Student: The target is a bacterial shikimate kinase: MLENDNNNIFLIGPMGSGKTSVGAIVAKILAKEFHDTDQEIEAGTGVDISYVFDVEGEMGFRKREEKLVTAITQKKNIVLATGGGAIESEKNRHCLASNGFVVYLETSLEDQVLRARPSGKRPLLQNVDPKKKLQELMHKRKSLYESIADTIVKTEGHNSHSLAKQVIENFDAHRNSKP

The starting design is a 66-residue minibinder: DYMTEPQIENEFFKLEYEYDKAYNEYQEALDAEDGKEIPIALQVVKDRMADFHALFDHLEKQLAAQ

Modelled complex:
Amino acid sequence: MLENDNNNIFLIGPMGSGKTSVGAIVAKILAKEFHDTDQEIEAGTGVDISYVFDVEGEMGFRKREEKLVTAITQKKNIVLATGGGAIESEKNRHCLASNGFVVYLETSLEDQVLRARPSGKRPLLQNVDPKKKLQELMHKRKSLYESIADTIVKTEGHNSHSLAKQVIENFDAHRNSKP
Amino acid sequence: DYMTEPQIENEFFKLEYEYDKAYNEYQEALDAEDGKEIPIALQVVKDRMADFHALFDHLEKQLAAQ
Repeated sequence: MLENDNNNIFLIGPMGSGKTSVGAIVAKILAKEFHDTDQEIEAGTGVDISYVFDVEGEMGFRKREEKLVTAITQKKNIVLATGGGAIESEKNRHCLASNGFVVYLETSLEDQVLRARPSGKRPLLQNVDPKKKLQELMHKRKSLYESIADTIVKTEGHNSHSLAKQVIENFDAHRNSKP
Repeated sequence: DYMTEPQIENEFFKLEYEYDKAYNEYQEALDAEDGKEIPIALQVVKDRMADFHALFDHLEKQLAAQ
């Protein structure tokens, strides 16, 4: 694997992993520019992401996201927080893996949602066809995060500042291990 | 109302975004130690999780009606 020394940190992970909060803190401490793909799409379109999904669907949102990731990952000395679904694009995976230190912020909330029992007591083990497909999509994402992560940081039980310190420590360790 | 497979996927990803946004706002409130905002933001996170449960409940009812 070829690794550029662009001094970039890329945060990936599912919803509820705190990528934006952790990323902003890391960027401030390390004096890097902070970028968040969802925020930049909202700024560029002038509307909430939910509205983009309503009007353009997932395909339209993914095209915007892919263009943005491609452009942002070429920058130097940045921290980038990606949307949870950005990992599904092979082009995004290549851009992230090739241009920076990739941190997967792993959370148990992803597993809880995928295995969620409704607010009742009904177990989420049944293969309802649409439900099974959504579960398969989320399991695929986890595998994809793992496939490009340089390090995995578990978020459970930690606040944003604690996680940011861990990210910085792992980044420093990674850079110091390179001859 | 009956949801097609593309509608289900679109709704799921929209809910995913909304949950992540609520979670980030809650984390910001915690980081700022904003005692008034913390319980408000936490309730929004809980509401967004309930929205996922509602989607899954709807899908179970839809399948049962077939």

Where does it sit?

Tutor: Binder helix 1 runs along the target's M15–G18 loop and meets target F53, L134 and R141. Helix 2 adds contacts around target P130 and K131. All structures and binding changes here are computed predictions, with no laboratory measurement behind them. Each design is compared with the current lead, initially the starting sequence.

Student: Binder N24, in helix 1, hydrogen-bonds to target T20. What does N24→G do?

Tutor: Predicted affinity decreases, and the binder cannot be placed reliably. Glycine removes the bonding side chain and tends to loosen helices; either could contribute.

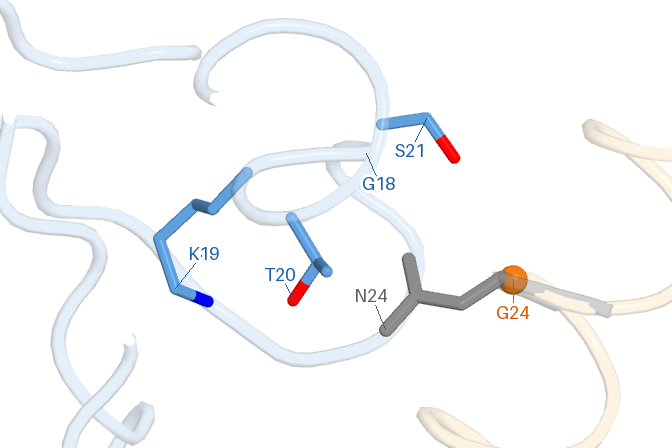
N24→G near target G18, K19, T20 and S21, with the old side chain gray, the new residue orange and target residues blue. The close-ups each come from a single predicted structure, whose polar contacts are dashed; the discussion ignores those that don't recur across predictions.

Student: Binder K14 lies against target S50 and F53 and forms a salt bridge with D54. What about K14→R?

Tutor: It is predicted to be deleterious, leaving the binding geometry uncertain. The charge is unchanged, so arginine's broader tip may fit less well.

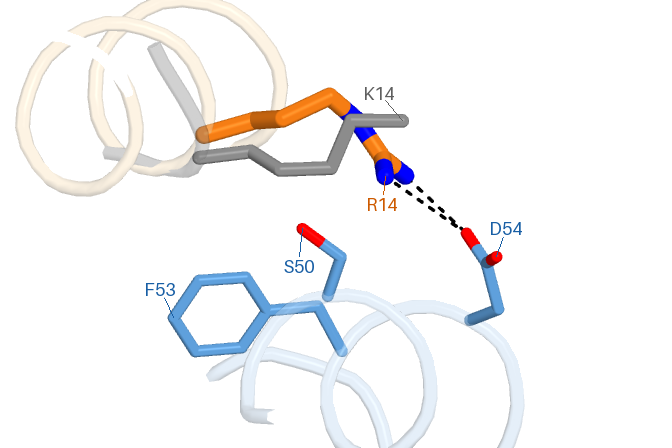
K14→R beside target S50, F53 and D54.

Student: Binder F12 touches target L134 and M138. In helix 2, D57 has no steady partner, while E60 pairs with target K131. How does F12→E + D57→N + E60→M fare?

Tutor: The modelled interface deteriorates sharply, with no dependable placement. Putting a charge against nonpolar residues and removing a salt bridge are both plausible causes, but their effects cannot be separated.

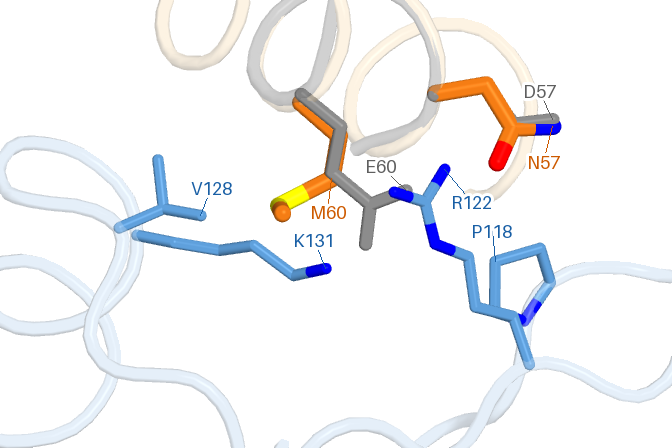
E60→M and D57→N, laid onto the earlier design's pose, with target P118, R122, V128 and K131.

Student: Binder E16 rests on target M15 and makes a salt bridge with R141. And E16→M?

Tutor: This design is predicted to bind more weakly. Its contacts are unresolved, but methionine cannot replace the charge pairing, which probably matters.

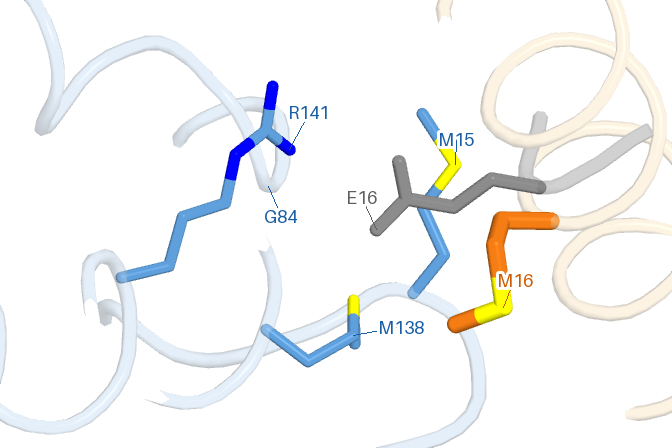
E16→M among target M15, G84, M138 and R141.

Student: Binder N10 touches target F53 and hydrogen-bonds to the backbone of F53 and E58. What follows from N10→Y?

Tutor: The edit is predicted to be damaging, and no clear binding arrangement emerges. A bulky ring probably cannot reproduce the short amide's backbone bonds.

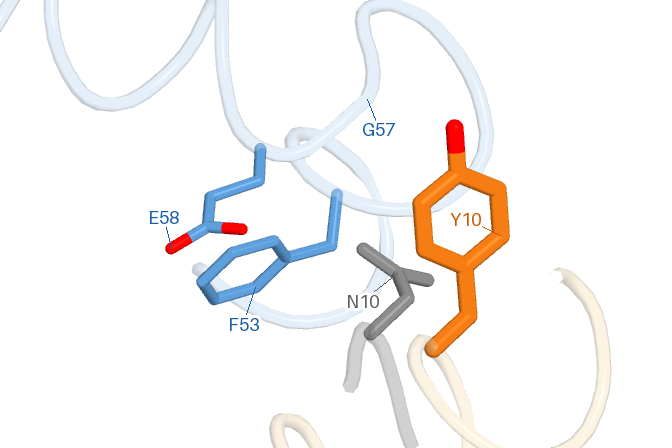
N10→Y near target F53, G57 and E58.

Student: Binder E28 only grazes target S21. What happens with E28→D?

Tutor: It is predicted to be neutral. Aspartate hydrogen-bonds to S21, but this peripheral bond apparently adds little. The starting design remains the current lead.

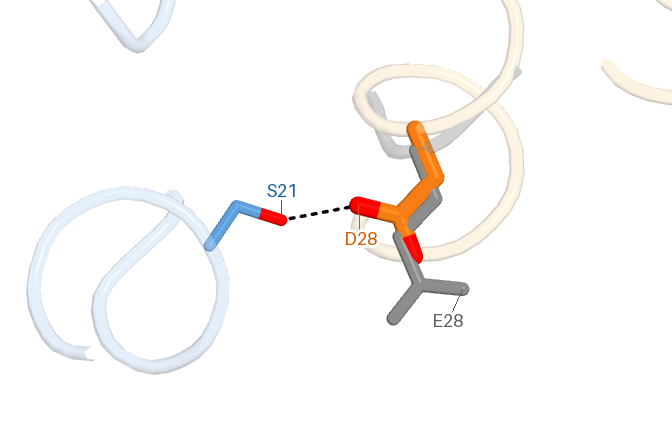
E28→D beside target S21.

Student: Binder F13 contacts target F53, E58, L137 and R141; binder Y23 covers target G16 and G18; binder L63 brushes target D129. What about F13→A + Y23→K + L63→A?

Tutor: Predicted affinity decreases. A13 keeps only target F53 and E58, K23 keeps target G16, and A63 skims target V128 and P130. Binder I8, Q27 and D31 also lose contacts. Removing two aromatic surfaces may explain it, though no edit is isolated.

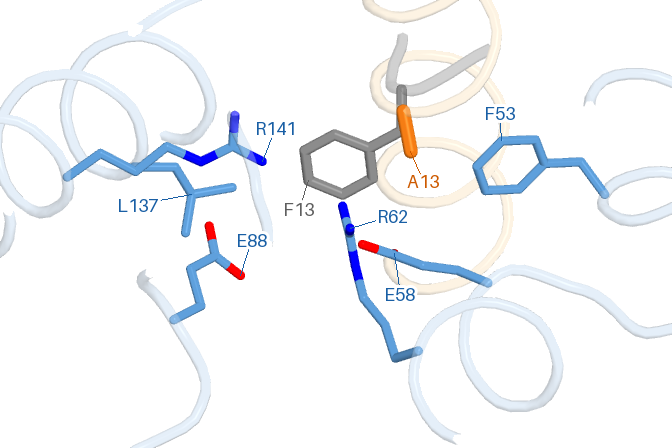
F13→A with target F53, E58, R62, E88, L137 and R141.

Student: Binder Y19, midway along helix 1, sits against target M15, G16 and L109. What does Y19→F do?

Tutor: Predicted affinity increases greatly, and this becomes the current lead. F19 contacts target M15, L109 and V113, while binder F12 gains target L114 and binder F13 gains target M138. This nonpolar patch probably suits a ring with no hydroxyl to bury.

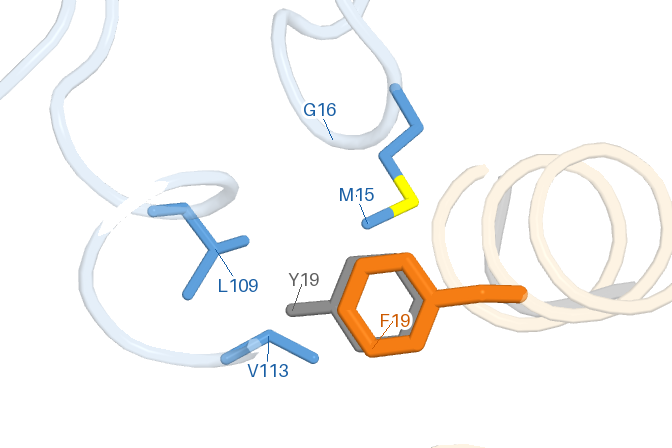
Y19→F among target M15, G16, L109 and V113.

Student: Binder L59, in helix 2, leans on target P130. And L59→I?

Tutor: It is predicted to be beneficial and joins F19 in the current lead. I59 meets target K131, and binder F52 gains target L114. Isoleucine branches nearer the backbone, which may seat the helix more snugly.

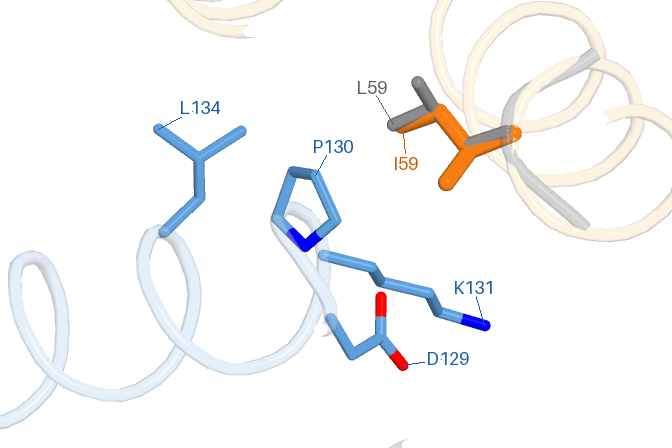
L59→I near target D129, P130, K131 and L134.

Student: Binder E9 pairs with target K133 but lies near E58. Binder D20 touches target M15 and bonds to the G16 backbone, close to D38. Binder K21 pairs with target D48. How does E9→Q + D20→S + K21→Q fare?

Tutor: The combination is predicted to be tolerated, without gain, and is not kept. Q9 hydrogen-bonds to target E58, while S20 and Q21 hardly reach the target. Relief of charge repulsion may offset the lost bonds.

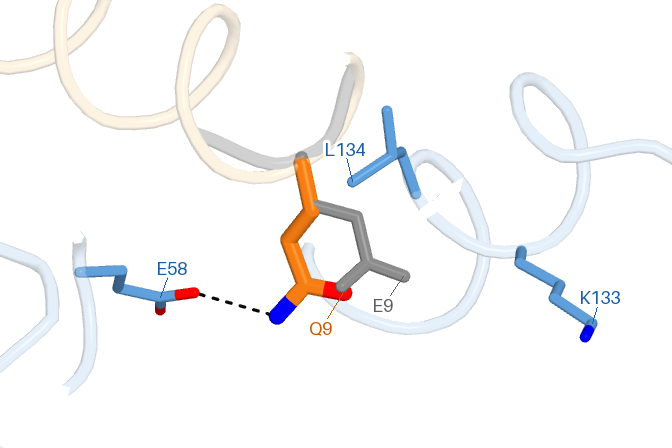
E9→Q with target E58, K133 and L134.

Student: Binder H53, in helix 2, hydrogen-bonds to the backbone of target V113. What about H53→E?

Tutor: The modelled interface deteriorates. E53 makes only glancing contact with target R117, and binder F52 loses target L114. The backbone here probably needs a hydrogen-bond donor, which charged glutamate lacks.

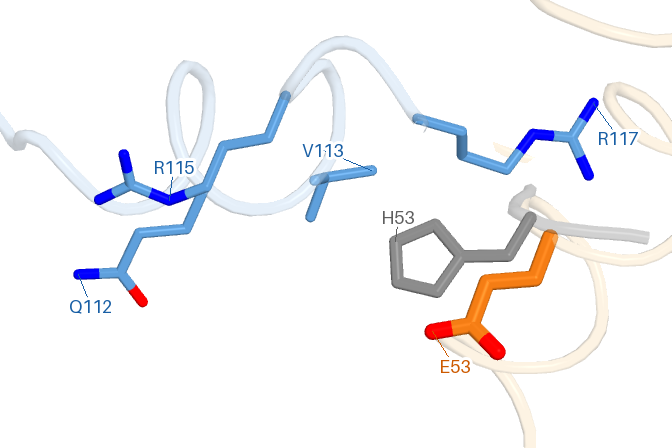
H53→E beside target Q112, V113, R115 and R117.

Student: Binder F13 now touches target F53, E58 and L134. Binder D31 bonds to target S160 and touches H161, and binder F52 covers target M15, V113 and L114. What comes of F13→Y + D31→N + F52→V?

Tutor: Predicted affinity is about unchanged, so the current lead stays. Y13 retains target F53 and E58, N31 only target H161, and V52 only target V113. New interactions, including a salt bridge from binder D57 to target R115, may compensate for the thinner packing.

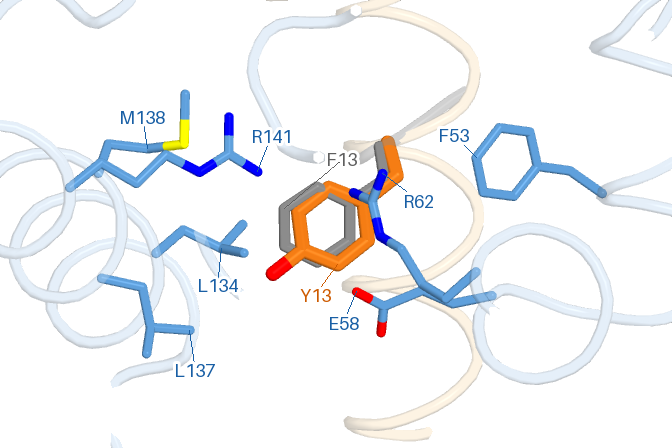
F13→Y with target F53, E58, R62, L134, L137, M138 and R141.

Student: Binder F19 lies on target M15, L109 and V113. What does F19→I do?

Tutor: The design is predicted to bind far more weakly. I19 reaches only M15, and binder H53 loses its bond to target V113. Taken with tyrosine, this suggests the site needs both a nonpolar side chain and a ring's reach.

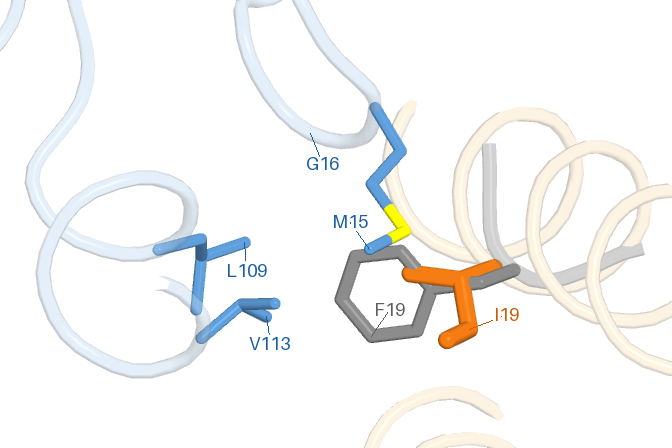
F19→I among target M15, G16, L109 and V113.

Student: Binder Y23 now rests on target G16 and L109. And Y23→F?

Tutor: It is predicted to be neutral and is not carried forward. Both contacts persist, so the ring seems to do the work, with the hydroxyl mattering little here.

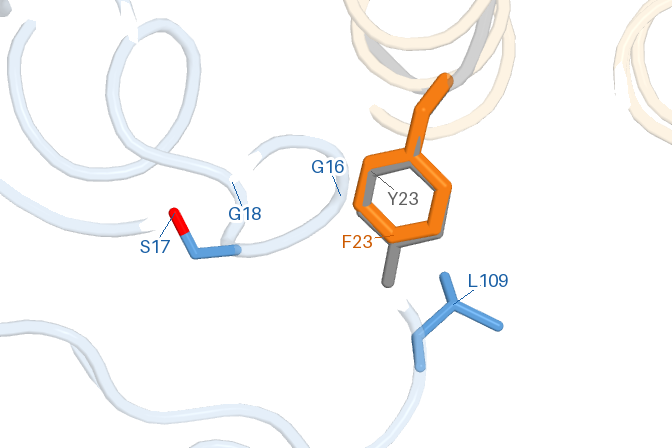
Y23→F near target G16, S17, G18 and L109.

Student: Binder D31 meets target S160 and H161, binder H53 bonds to the target's V113 backbone, and binder E60 pairs with target K131. How does D31→N + H53→Q + E60→D fare?

Tutor: The modelled interface improves, and all three edits enter the current lead. Q53 bonds to the backbone of both target V113 and R115. N31 keeps only target H161, D60 holds the salt bridge despite nearby target D129, and binder L63 gains target P130. Glutamine's extra bond is a plausible reason, but the credit belongs to the set.

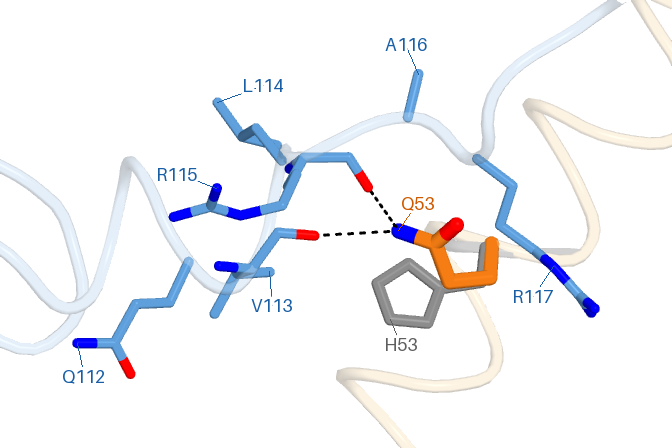
H53→Q beside target Q112, V113, L114, R115, A116 and R117.

Student: Binder F13 contacts target F53, E58, L134 and L137; binder N24 bonds to target T20; binder F52 still covers target M15, V113 and L114. What about F13→Y + N24→D + F52→L?

Tutor: Together they are predicted to be severely damaging. D24 keeps its bond, but Y13 loses target L134 and L137, L52 loses target L114, and binder Q53 loses both backbone bonds. Two new salt bridges elsewhere apparently cannot compensate. Y13 and a smaller residue at 52 are tolerated in another combination, so the cause remains uncertain.

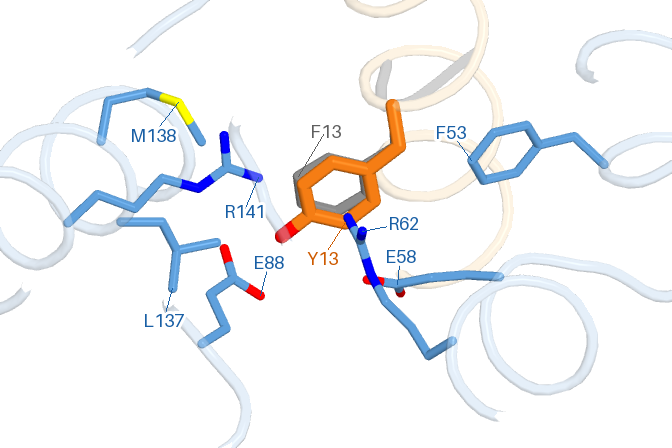
F13→Y with target F53, E58, R62, E88, L137, M138 and R141.

Student: Which design ranks highest overall?

Tutor: The one carrying Y19→F + D31→N + H53→Q + L59→I + E60→D. Its interface is confidently modelled, and it is predicted to bind far more tightly than the start: DYMTEPQIENEFFKLEYEFDKAYNEYQEALNAEDGKEIPIALQVVKDRMADFQALFDHIDKQLAAQ

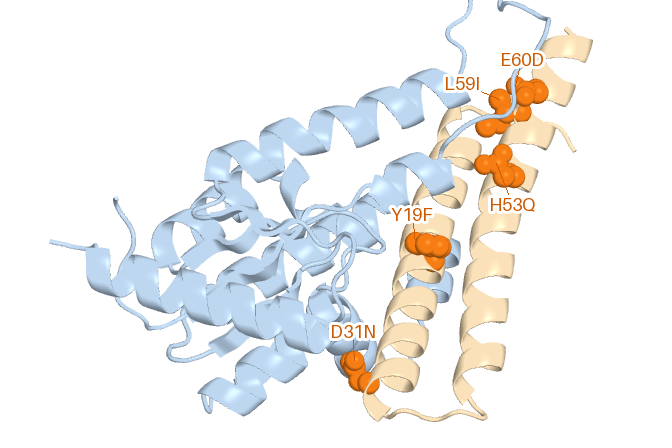
The whole final complex, with the target pale blue, the binder pale orange and side chains that differ from the start as orange spheres.

Student: What does this target want from a binder?

Tutor: Most clearly, the predictions favor phenylalanine at binder position 19, against target M15, L109 and V113. They also favor isoleucine at 59, beside target P130 and K131. Binder F12, F13 and F52 supply further nonpolar packing, although their edits come only in groups, and either phenylalanine or tyrosine serves at 23.

Around that core, they favor closely matched polar residues: binder N10 for the target backbone at F53 and E58, binder K14 for target D54, binder E16 for target R141, and binder N24 for target T20. Binder position 53 appears to need a donor, such as glutamine, for the target's V113 backbone.

In the binder, the predictions argue against tyrosine or isoleucine at 19, a bulky ring at 10, arginine at 14, methionine at 16, glycine at 24 and glutamate at 53. Combinations that strip aromatic packing from the interface also look risky.